Designing a minibinder against VacJ from Lewinellaceae

The target was VacJ from Lewinellaceae, and the sequence used may represent one domain of the protein. Its binding site was spread over helices and loops, with hydrophobic and aromatic side chains set among many acidic ones. The binder was a miniprotein of 74 residues.

Target sequence: MEIFNIPNRNVLFLAPKQPLIDWVNHVFPDDQPERLEAPLAHDNANIYLIPAEDDPEDSIKWLKSNFRPILEEELLEWCTDTDLWPSPFDWEMFKAWFVISIHTMLVDTVDEEVEREEV

Starting binder sequence: HVERAHLVVEGYSAEEGPVRYPVILERKGNIVRVIYEDEVVARIQAKGADTEEDLVEVFRHARRRILRAVRRAQ

Here is the predicted structure of the unmutated complex.
Amino acid sequence: MEIFNIPNRNVLFLAPKQPLIDWVNHVFPDDQPERLEAPLAHDNANIYLIPAEDDPEDSIKWLKSNFRPILEEELLEWCTDTDLWPSPFDWEMFKAWFVISIHTMLVDTVDEEVEREEV
Amino acid sequence: HVERAHLVVEGYSAEEGPVRYPVILERKGNIVRVIYEDEVVARIQAKGADTEEDLVEVFRHARRRILRAVRRAQ
């Protein structure tokens, strides 16, 4: 097994909290509501590569300055009608709606080039 | 007006490598339903998705969630 460090990226883990689920169920009022899953349930979170910092606290500072586009991407997965989006978008809302964890070690164990697709 | 778009979400499998999942995005009013193997696996709120390009844009924004839903339906 080849092991490759990826030194110029940190990892942001985002999993839903109840306020996100409540909002989703508000925009989809029907008989099959979404339910909150455990944060560590398989495939329940989105993983974002973010700029590398040696200290997780510096990555948190970066996120505090840059979370709005990430939050928009999270909402767009459910709802493209921005009239239905929550307001305002502030850091306290972001922390209340997501389980957030930052990780500074990213290791690739696959000896193949990572593919990236522009969206 | 277009009510359906036939699209492909791409994933990866350790056994098969790249894997393609055909899906249908079907607009019903302001809801776009994602259909995989005749089952609705996801819904997206999307006001004014009137054209195929609009449905492609809805797909692009929700691609991660769609792939997850398709994999869970396996």
């Amino acid at each position: 097994m080849e092991i490759f460090n990826i030194p110029n990226r940190n990892v942001l883990f985002l999993a839903p909290k109840q306020p996100l689920i409540d909002w989703v169920n508000h925009v989809f009022p029907d008989d099959q509501p979404e339910r909150l899953e455990a944060p560590l349930a398989h495939d329940n979170a989105n993983i974002y590569l973010i700029p590398a910092e040696d200290d997780p606290e510096d990555s948190i500072k970066w996120l505090k300055s840059n979370f709005r586009p990430i939050l928009e991407e999270e909402l767009l997965e459910w709802c493209t009608d921005t009239d239905l989006w929550p307001s305002p978008f502030d850091w306290e809302m972001f922390k209340a709606w997501f389980v957030i964890s930052i990780h500074t070690m990213l290791v690739d164990t696959v000896d193949e080039e990572v593919e990236r697709e522009e969206v | 007006h277009v009510e359906r778009a036939h699209l492909v979400v791409e994933g990866y499998s350790a056994e098969e490598g790249p894997v393609r999942y055909p899906v249908i995005l079907e607009r019903k009013g302001n809801i776009v339903r994602v259909i995989y193997e005749d089952e609705v696996v996801a819904r997206i709120q999307a006001k004014g998705a009137d054209t195929e390009e609009d449905l492609v844009e809805v797909f692009r924004h929700a691609r991660r969630r769609i792939l997850r839903a398709v994999r869970r339906a396996q």

In the starting design, the binder's fourth strand ran alongside the backbone of target Trp78 and Thr80, near Phe28, while its helix faced target Asp43, Leu76 and Glu77. All the structures and effects on binding described here came from computation, and none was measured at the bench. Each mutant was made from the best design so far and compared with it. Mutations always refer to binder residues.

1. Ile31→Leu made no real difference in the prediction, so the starting design stayed. This position on the third strand rested against target Phe28, and leucine did the same, as one might expect of a hydrophobic side chain of equal size. Nearby, binder Gln45 lost its hydrogen bond to the backbone of target Val27, at no evident net cost.

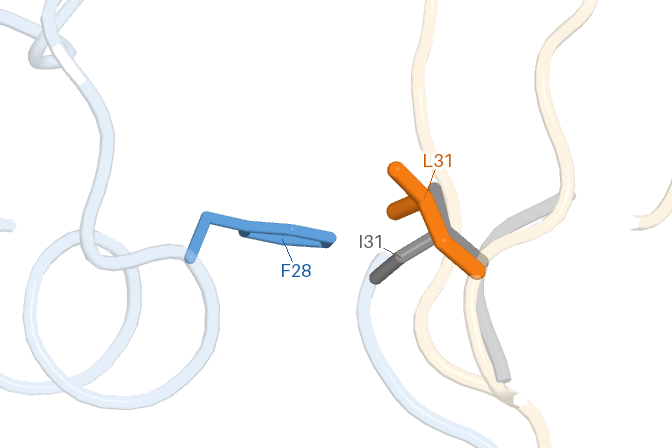
Ile31→Leu beside target Phe28, with the old side chain in gray, the new one in orange and target residues in blue, as in all the close-ups. Throughout, dashed lines are the polar contacts of just the one model drawn; the text follows the consensus of the predictions, so the two can differ.

2. Gln45→Arg came out ahead in the prediction and was carried forward. On the fourth strand, glutamine had hydrogen-bonded to the backbone of target Val27, packed against Phe28, Cys79 and Leu84, and paired its main chain with those of Trp78 and Thr80. Arginine preserved all this, though a further backbone hydrogen bond to Thr80 disappeared. Its long stem and polar tip plausibly suited these mixed surroundings, but no new contact accounted for the gain.

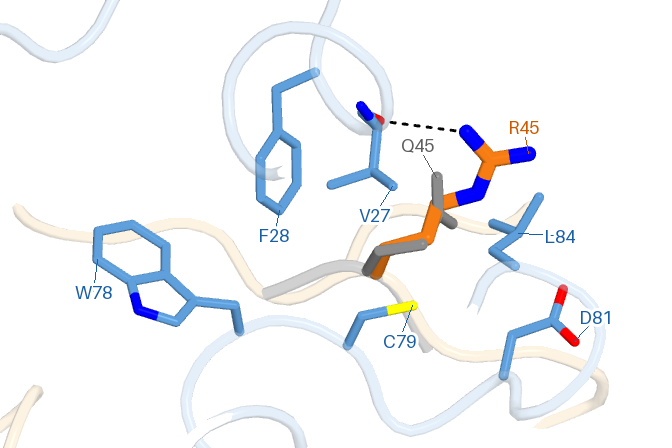
Gln45→Arg with target Val27, Phe28, Trp78, Cys79, Asp81 and Leu84.

3. Arg68→Lys left predicted affinity about where it was and was not kept. From the helix, arginine had formed a salt bridge with target Asp43 and hydrogen bonds to Asn46 and the backbones of Asp43 and Ala45. Lysine gave up the salt bridge and the Ala45 bond, while binder Arg64 picked up a hydrogen bond to target Tyr48. A long, positive side chain that retained part of the network was apparently enough.

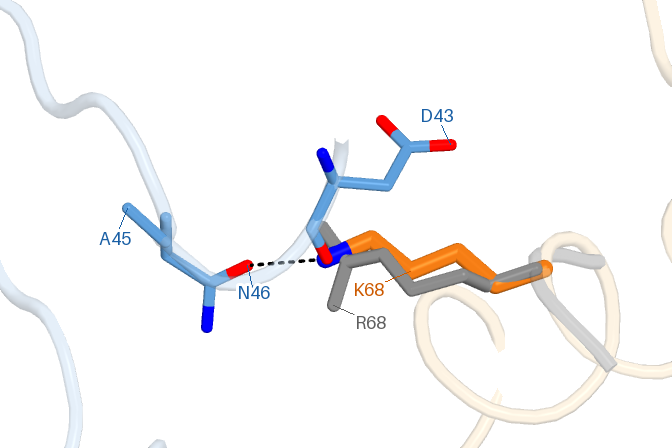
Arg68→Lys with target Asp43, Ala45 and Asn46.

4. Lys47→Leu and His61→Phe together were expected to reduce affinity, and both were dropped. In the loop, leucine still lay against target Asp81 but could not replace lysine's salt bridge with Asp83. On the helix, phenylalanine packed against target Leu76 as histidine had, and binder Arg64 gained a salt bridge with target Glu73. The missing charge pair at Asp83 was a reasonable suspect, although neither mutation was tested alone.

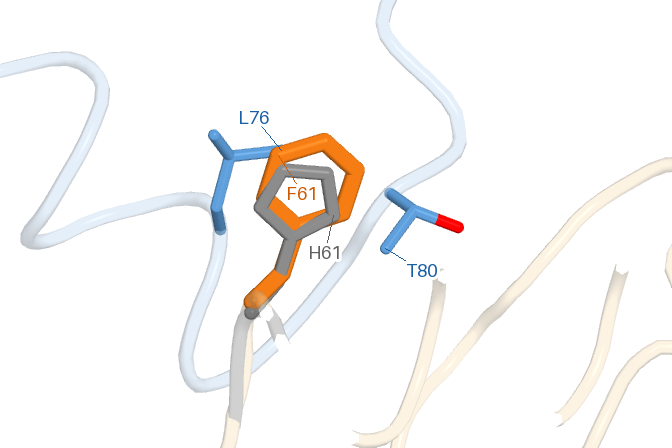
His61→Phe with target Leu76 and Thr80.

5. With Arg68→Glu, the mutant fell far behind in the prediction and was discarded. The binder could no longer be placed reliably on the target, so there were no new contacts to read. Glutamate would have brought a negative charge toward target Asp43, with no side-chain donors for the backbone oxygens there. Given that lysine had been tolerated, the charge reversal was the likely problem.

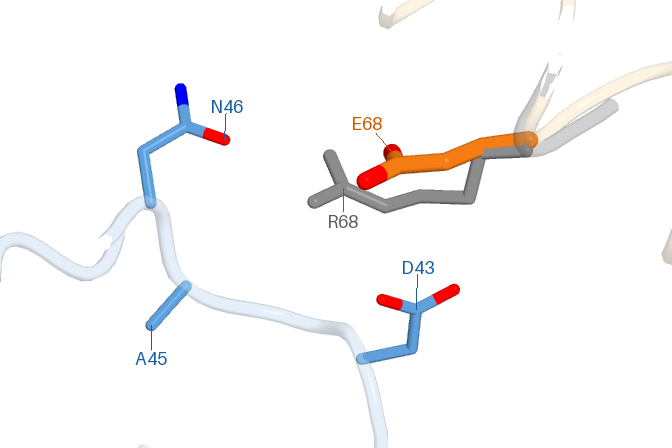
Arg68→Glu laid onto the earlier design's pose, with target Asp43, Ala45 and Asn46.

6. Arg43→Tyr finished roughly level in the prediction, and arginine stayed. This fourth-strand residue had packed against target Phe28 and formed a salt bridge with Asp30. Tyrosine held on to Phe28 and traded the salt bridge for packing against Pro33. Aromatic rings sit well against proline, so the added nonpolar contact may have offset the lost charge pair.

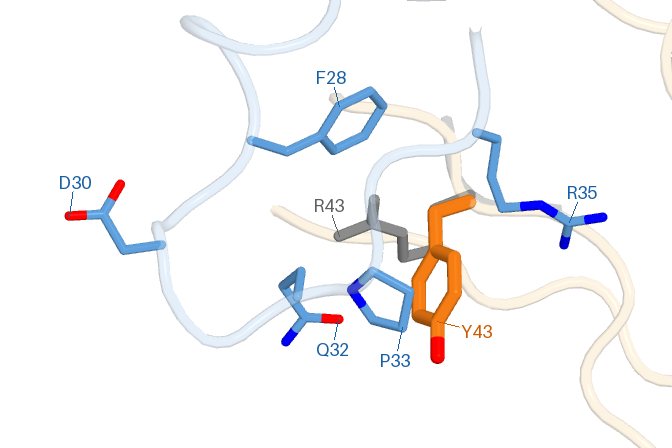
Arg43→Tyr with target Phe28, Asp30, Gln32, Pro33 and Arg35.

7. Ile44→Leu was expected to reduce affinity sharply and was rejected. Isoleucine, on the fourth strand, had only grazed target Phe28 and the stretch from Leu76 to Thr80. Leucine brushed just Phe28, Glu77 and Trp78. Such faint contacts hardly explained so large a drop. One possibility was that isoleucine, whose branching near the backbone favors strands, helped hold this segment in shape for pairing with the target.

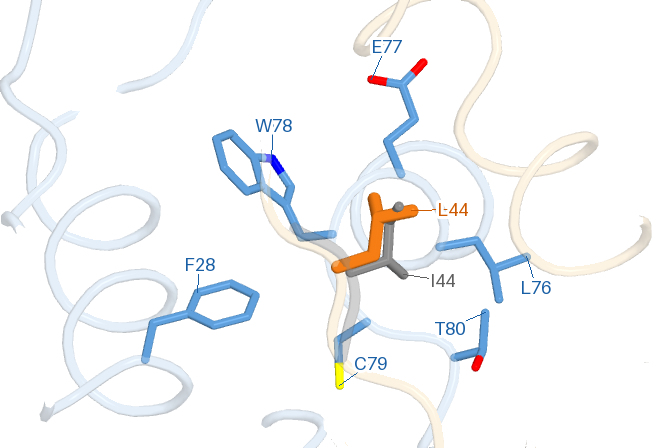
Ile44→Leu with target Phe28, Leu76, Glu77, Trp78, Cys79 and Thr80.

8. The pair Glu3→Asp and Glu10→Asn was expected to enhance affinity, and both mutations entered the best design so far. Position 3, in a loop, had no stable contact with the target before or after. On the first strand, Glu10 had sat close to the like charge of target Glu117, whereas neutral asparagine only skimmed that residue. Relief of repulsion was the natural reading, though a contribution from Asp3 could not be excluded.

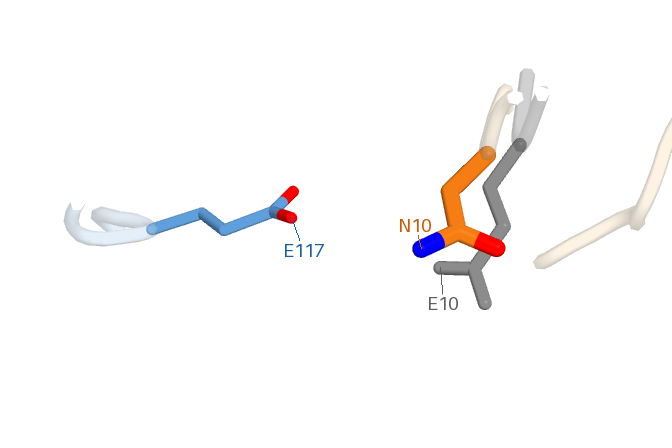
Glu10→Asn beside target Glu117.

9. His61→Arg landed far behind in the prediction, so histidine remained. Arginine kept the packing against target Leu76 and even added a salt bridge with Glu73, so the contacts did not explain the loss. The compact ring may simply have fitted this part of the helix better. Even on an acidic target, an extra salt bridge did not guarantee a better prediction.

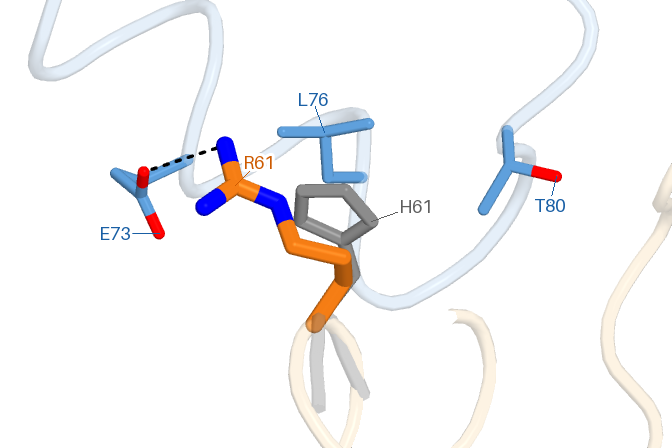
His61→Arg with target Glu73, Leu76 and Thr80.

10. Combining Arg45→Gln with His61→Leu gave lower predicted affinity, and neither was retained. Glutamine reproduced arginine's contacts, and leucine packed against target Thr80 as well as Leu76. Further along the helix, binder Arg72 gained a salt bridge with target Asp43, while binder Arg68 lost its hydrogen bond to that residue's backbone. Undoing the gain of mutant 2 may have contributed, but the cost could not be divided between the two mutations.

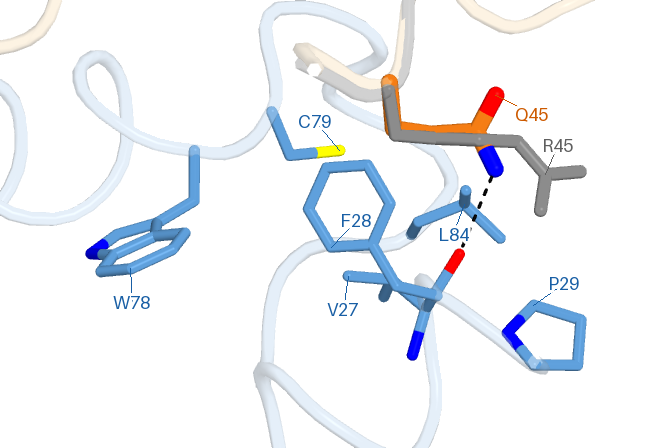
Arg45→Gln with target Val27, Phe28, Pro29, Trp78, Cys79 and Leu84.

11. Arg63→Val moved ahead in the prediction and was carried forward. This helix arginine had paired with target Glu117 in the starting design, but by now it only packed against Val119. Valine scarcely reached Val119, and binder Arg64 stopped packing against target Glu77. The contacts thus offered no clear reason for the gain. Perhaps a long, flexible side chain without a charge partner had become a burden.

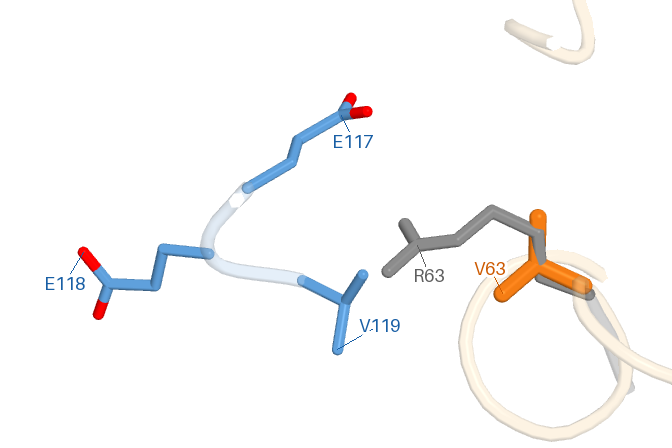
Arg63→Val with target Glu117, Glu118 and Val119.

12. For Arg64→Glu, the expected outcome was a steep loss of affinity, and the mutant was set aside. Arginine had reached from the helix to form salt bridges with target Glu73 and Glu77. With glutamate, no dependable binding arrangement emerged. Putting a carboxylate in front of that acidic pair would have turned attraction into repulsion, which probably accounted for the result.

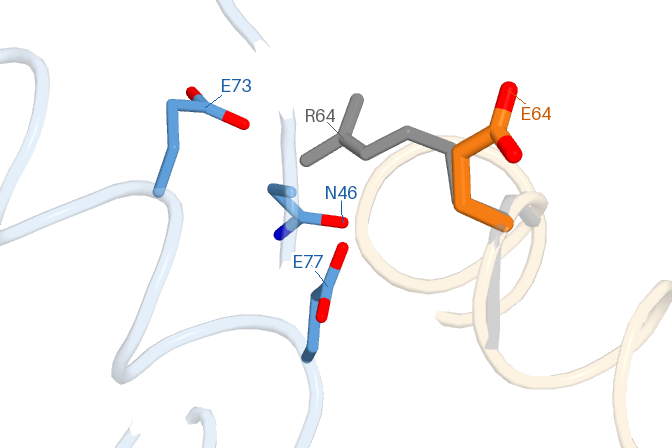
Arg64→Glu laid onto the earlier design's pose, with target Asn46, Glu73 and Glu77.

13. Arg45→Glu together with His61→Asp came out far behind in the prediction, and both were abandoned. The binder's placement became uncertain, leaving no evidence that the strand pairing at position 45 or the packing of position 61 against target Leu76 survived. Both mutations put negative charge against an acidic surface and close to hydrophobic side chains. Either could have been responsible, or both.

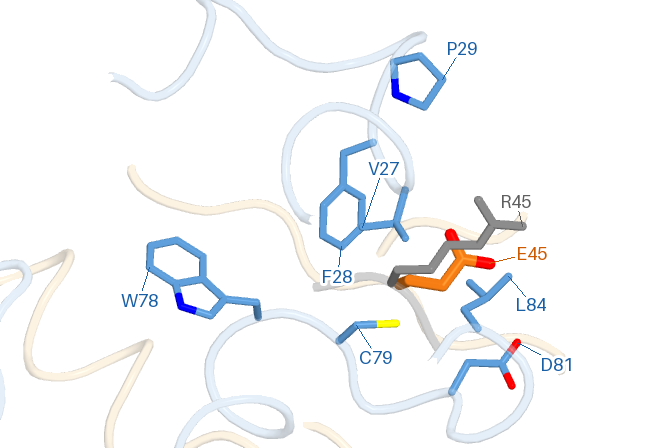
Arg45→Glu with target Val27, Phe28, Pro29, Trp78, Cys79, Asp81 and Leu84.

14. Ile31→Thr was expected to reduce affinity and went no further. In the best design so far, isoleucine packed against target Phe28, Pro29 and Gln32. The smaller, more polar threonine made only glancing contact with Phe28. Taken with the neutral result for leucine, this suggested that the position needed enough hydrophobic bulk to cover that patch, with some freedom in its shape.

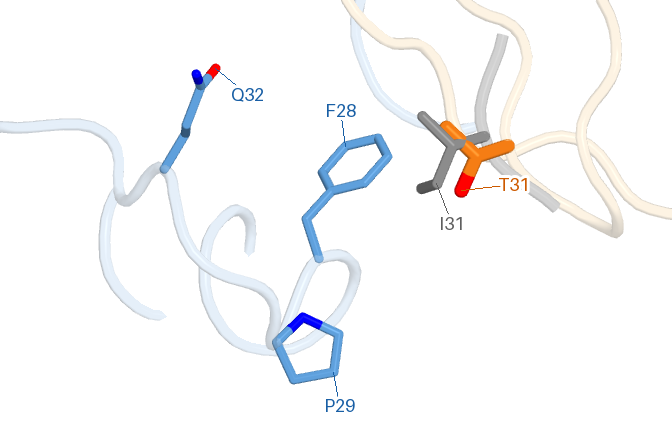
Ile31→Thr with target Phe28, Pro29 and Gln32.

15. Swapping Arg45→Lys put the design a long way behind in the prediction, so arginine was kept. Lysine showed the same hydrogen bond to target Val27, the same packing against Phe28, Cys79 and Leu84, and the same backbone pairing, leaving the drop unexplained by contacts. Positive charge alone was evidently insufficient. Arginine and glutamine both end in flat hydrogen-bonding groups, which may have fitted here better than lysine's ammonium group.

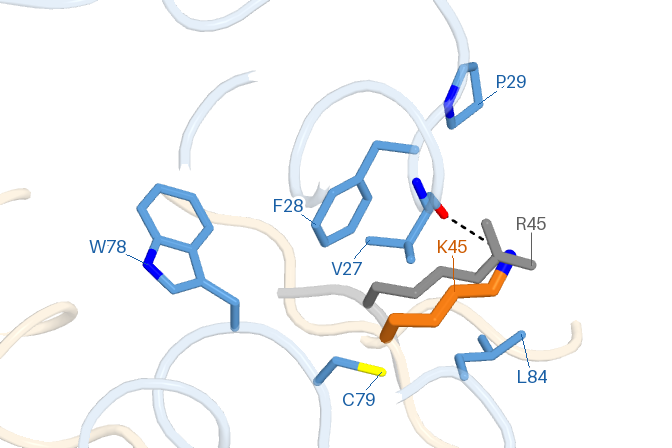
Arg45→Lys with target Val27, Phe28, Pro29, Trp78, Cys79 and Leu84.

16. Arg65→Phe caused a large fall in predicted affinity and was rejected. This helix arginine had formed a salt bridge with target Glu34, hydrogen-bonded to the backbone of Glu77, and packed against Glu77 and Trp78. The mutant had no trustworthy position on the target. Phenylalanine might have suited Trp78, but its bulky ring offered no hydrogen bonds to the polar groups around it, a plausible source of the trouble.

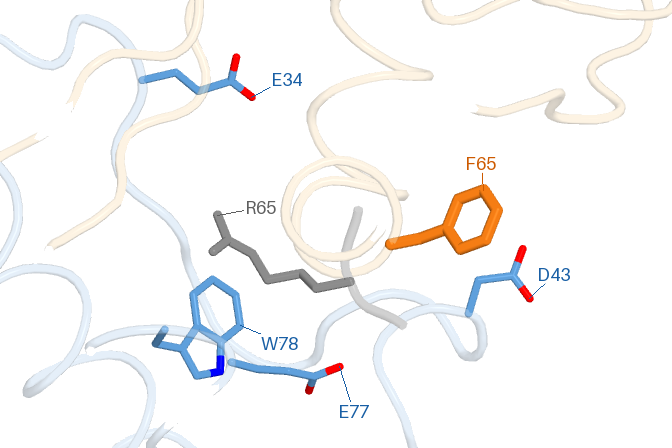
Arg65→Phe with target Glu34, Asp43, Glu77 and Trp78.

17. Glu15→Arg plus Arg45→Gln produced essentially no change in the prediction, and the pair was not adopted. Loop position 15 made no lasting target contact with either side chain, and glutamine again matched arginine's contacts at 45. A more positive binder loop might have offset a cost from glutamine, or arginine's advantage might have shrunk in this background. The double mutant could not distinguish these possibilities.

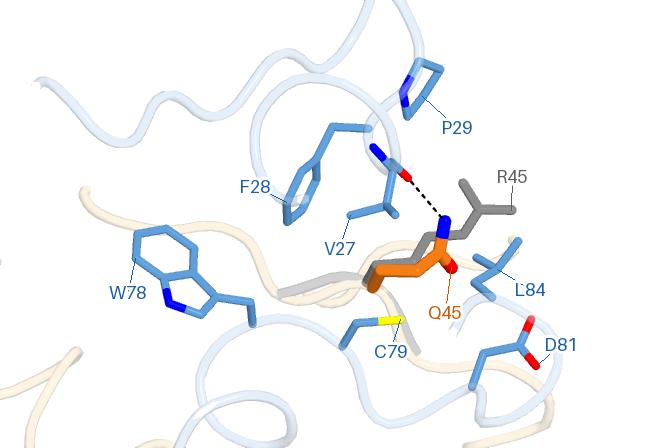
Arg45→Gln with target Val27, Phe28, Pro29, Trp78, Cys79, Asp81 and Leu84.

18. After Ala62→Tyr, the design trailed far behind in the prediction, and alanine stayed. Its methyl group had packed directly against target Glu77, while the tyrosine mutant yielded no reliable model of the complex. The helix probably approached the target too closely here to leave room for a large aromatic ring.

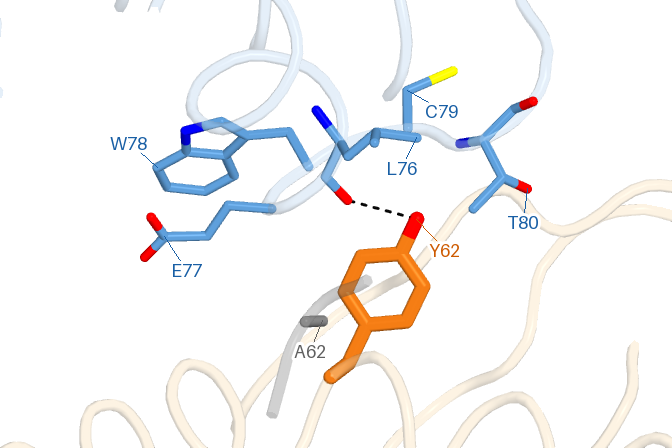
Ala62→Tyr with target Leu76, Glu77, Trp78, Cys79 and Thr80.

19. Arg65→His with Arg72→Asn was about neutral for predicted affinity, and neither mutation was taken up. Histidine kept the packing against target Glu77 and Trp78 and met Glu34 with packing and a hydrogen bond in place of the salt bridge. Its position lost the bond to the Glu77 backbone, and Asn72 lost arginine's bonds to the backbones of target His42 and Asp43. Binder Arg64 may have compensated, packing against target Glu77 and hydrogen-bonding to the Glu73 backbone. Compared with phenylalanine, histidine suggested that a ring could serve at 65 if it could hydrogen-bond.

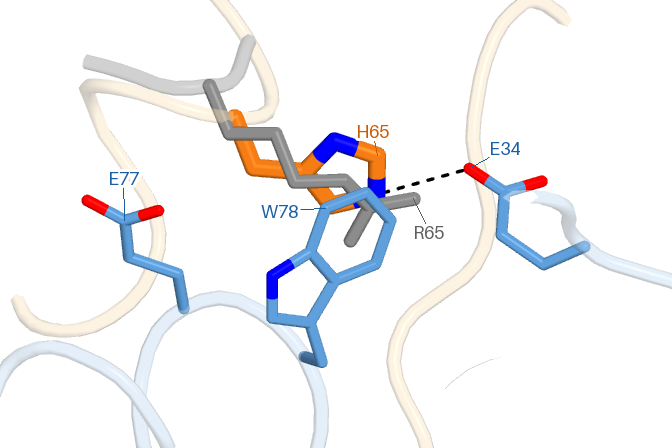
Arg65→His with target Glu34, Glu77 and Trp78.

The best design overall was mutant 11, which carried Glu3→Asp, Glu10→Asn, Gln45→Arg and Arg63→Val. It came out far ahead of the starting design in the prediction, with a confidently modelled interface. In that model, binder Asn10 hydrogen-bonded to target Glu117, and binder Arg43 formed a salt bridge with target Glu34.

Final binder sequence: HVDRAHLVVNGYSAEEGPVRYPVILERKGNIVRVIYEDEVVARIRAKGADTEEDLVEVFRHAVRRILRAVRRAQ

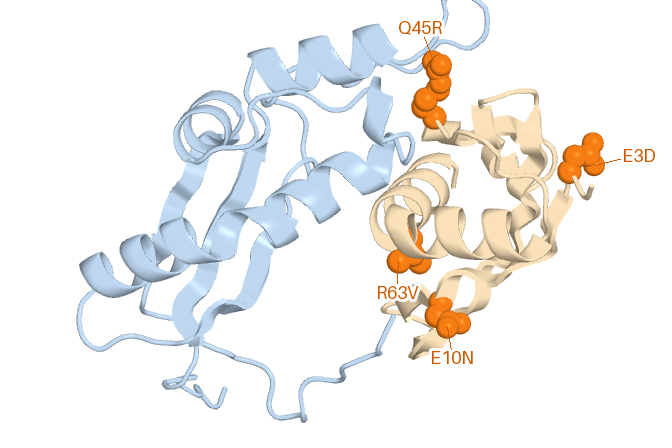
The whole final complex, with the target in pale blue, the binder in pale orange and the side chains that differ from the start as orange spheres.

For this target, the predictions favored a binder strand paired with the backbone of Trp78 and Thr80, with good cover over Phe28. On the binder, that meant isoleucine at 44, isoleucine or leucine at 31, and arginine or tyrosine at 43. Arginine was preferred at 45, with glutamine a workable alternative. Lys47, paired with target Asp83, looked worth keeping, though it was never changed alone.

Along the binder helix, the predictions favored positive or hydrogen-bonding side chains facing the target's acids: arginine at 64 for Glu73 and Glu77, arginine or possibly histidine at 65 for Glu34, and arginine or lysine at 68 for Asp43. They also favored histidine at 61 against target Leu76 and a small alanine at 62. Near the target's C-terminal tail, valine was preferred to arginine at 63, and a neutral residue at 10 probably helped.

The predictions argued against acidic residues facing the target's acids, large nonpolar or aromatic replacements at 62 and 65, and a small polar residue at 31. Mild-looking swaps also needed care, since leucine at 44 and lysine at 45 each carried a large predicted cost, as did arginine at 61 despite its added salt bridge.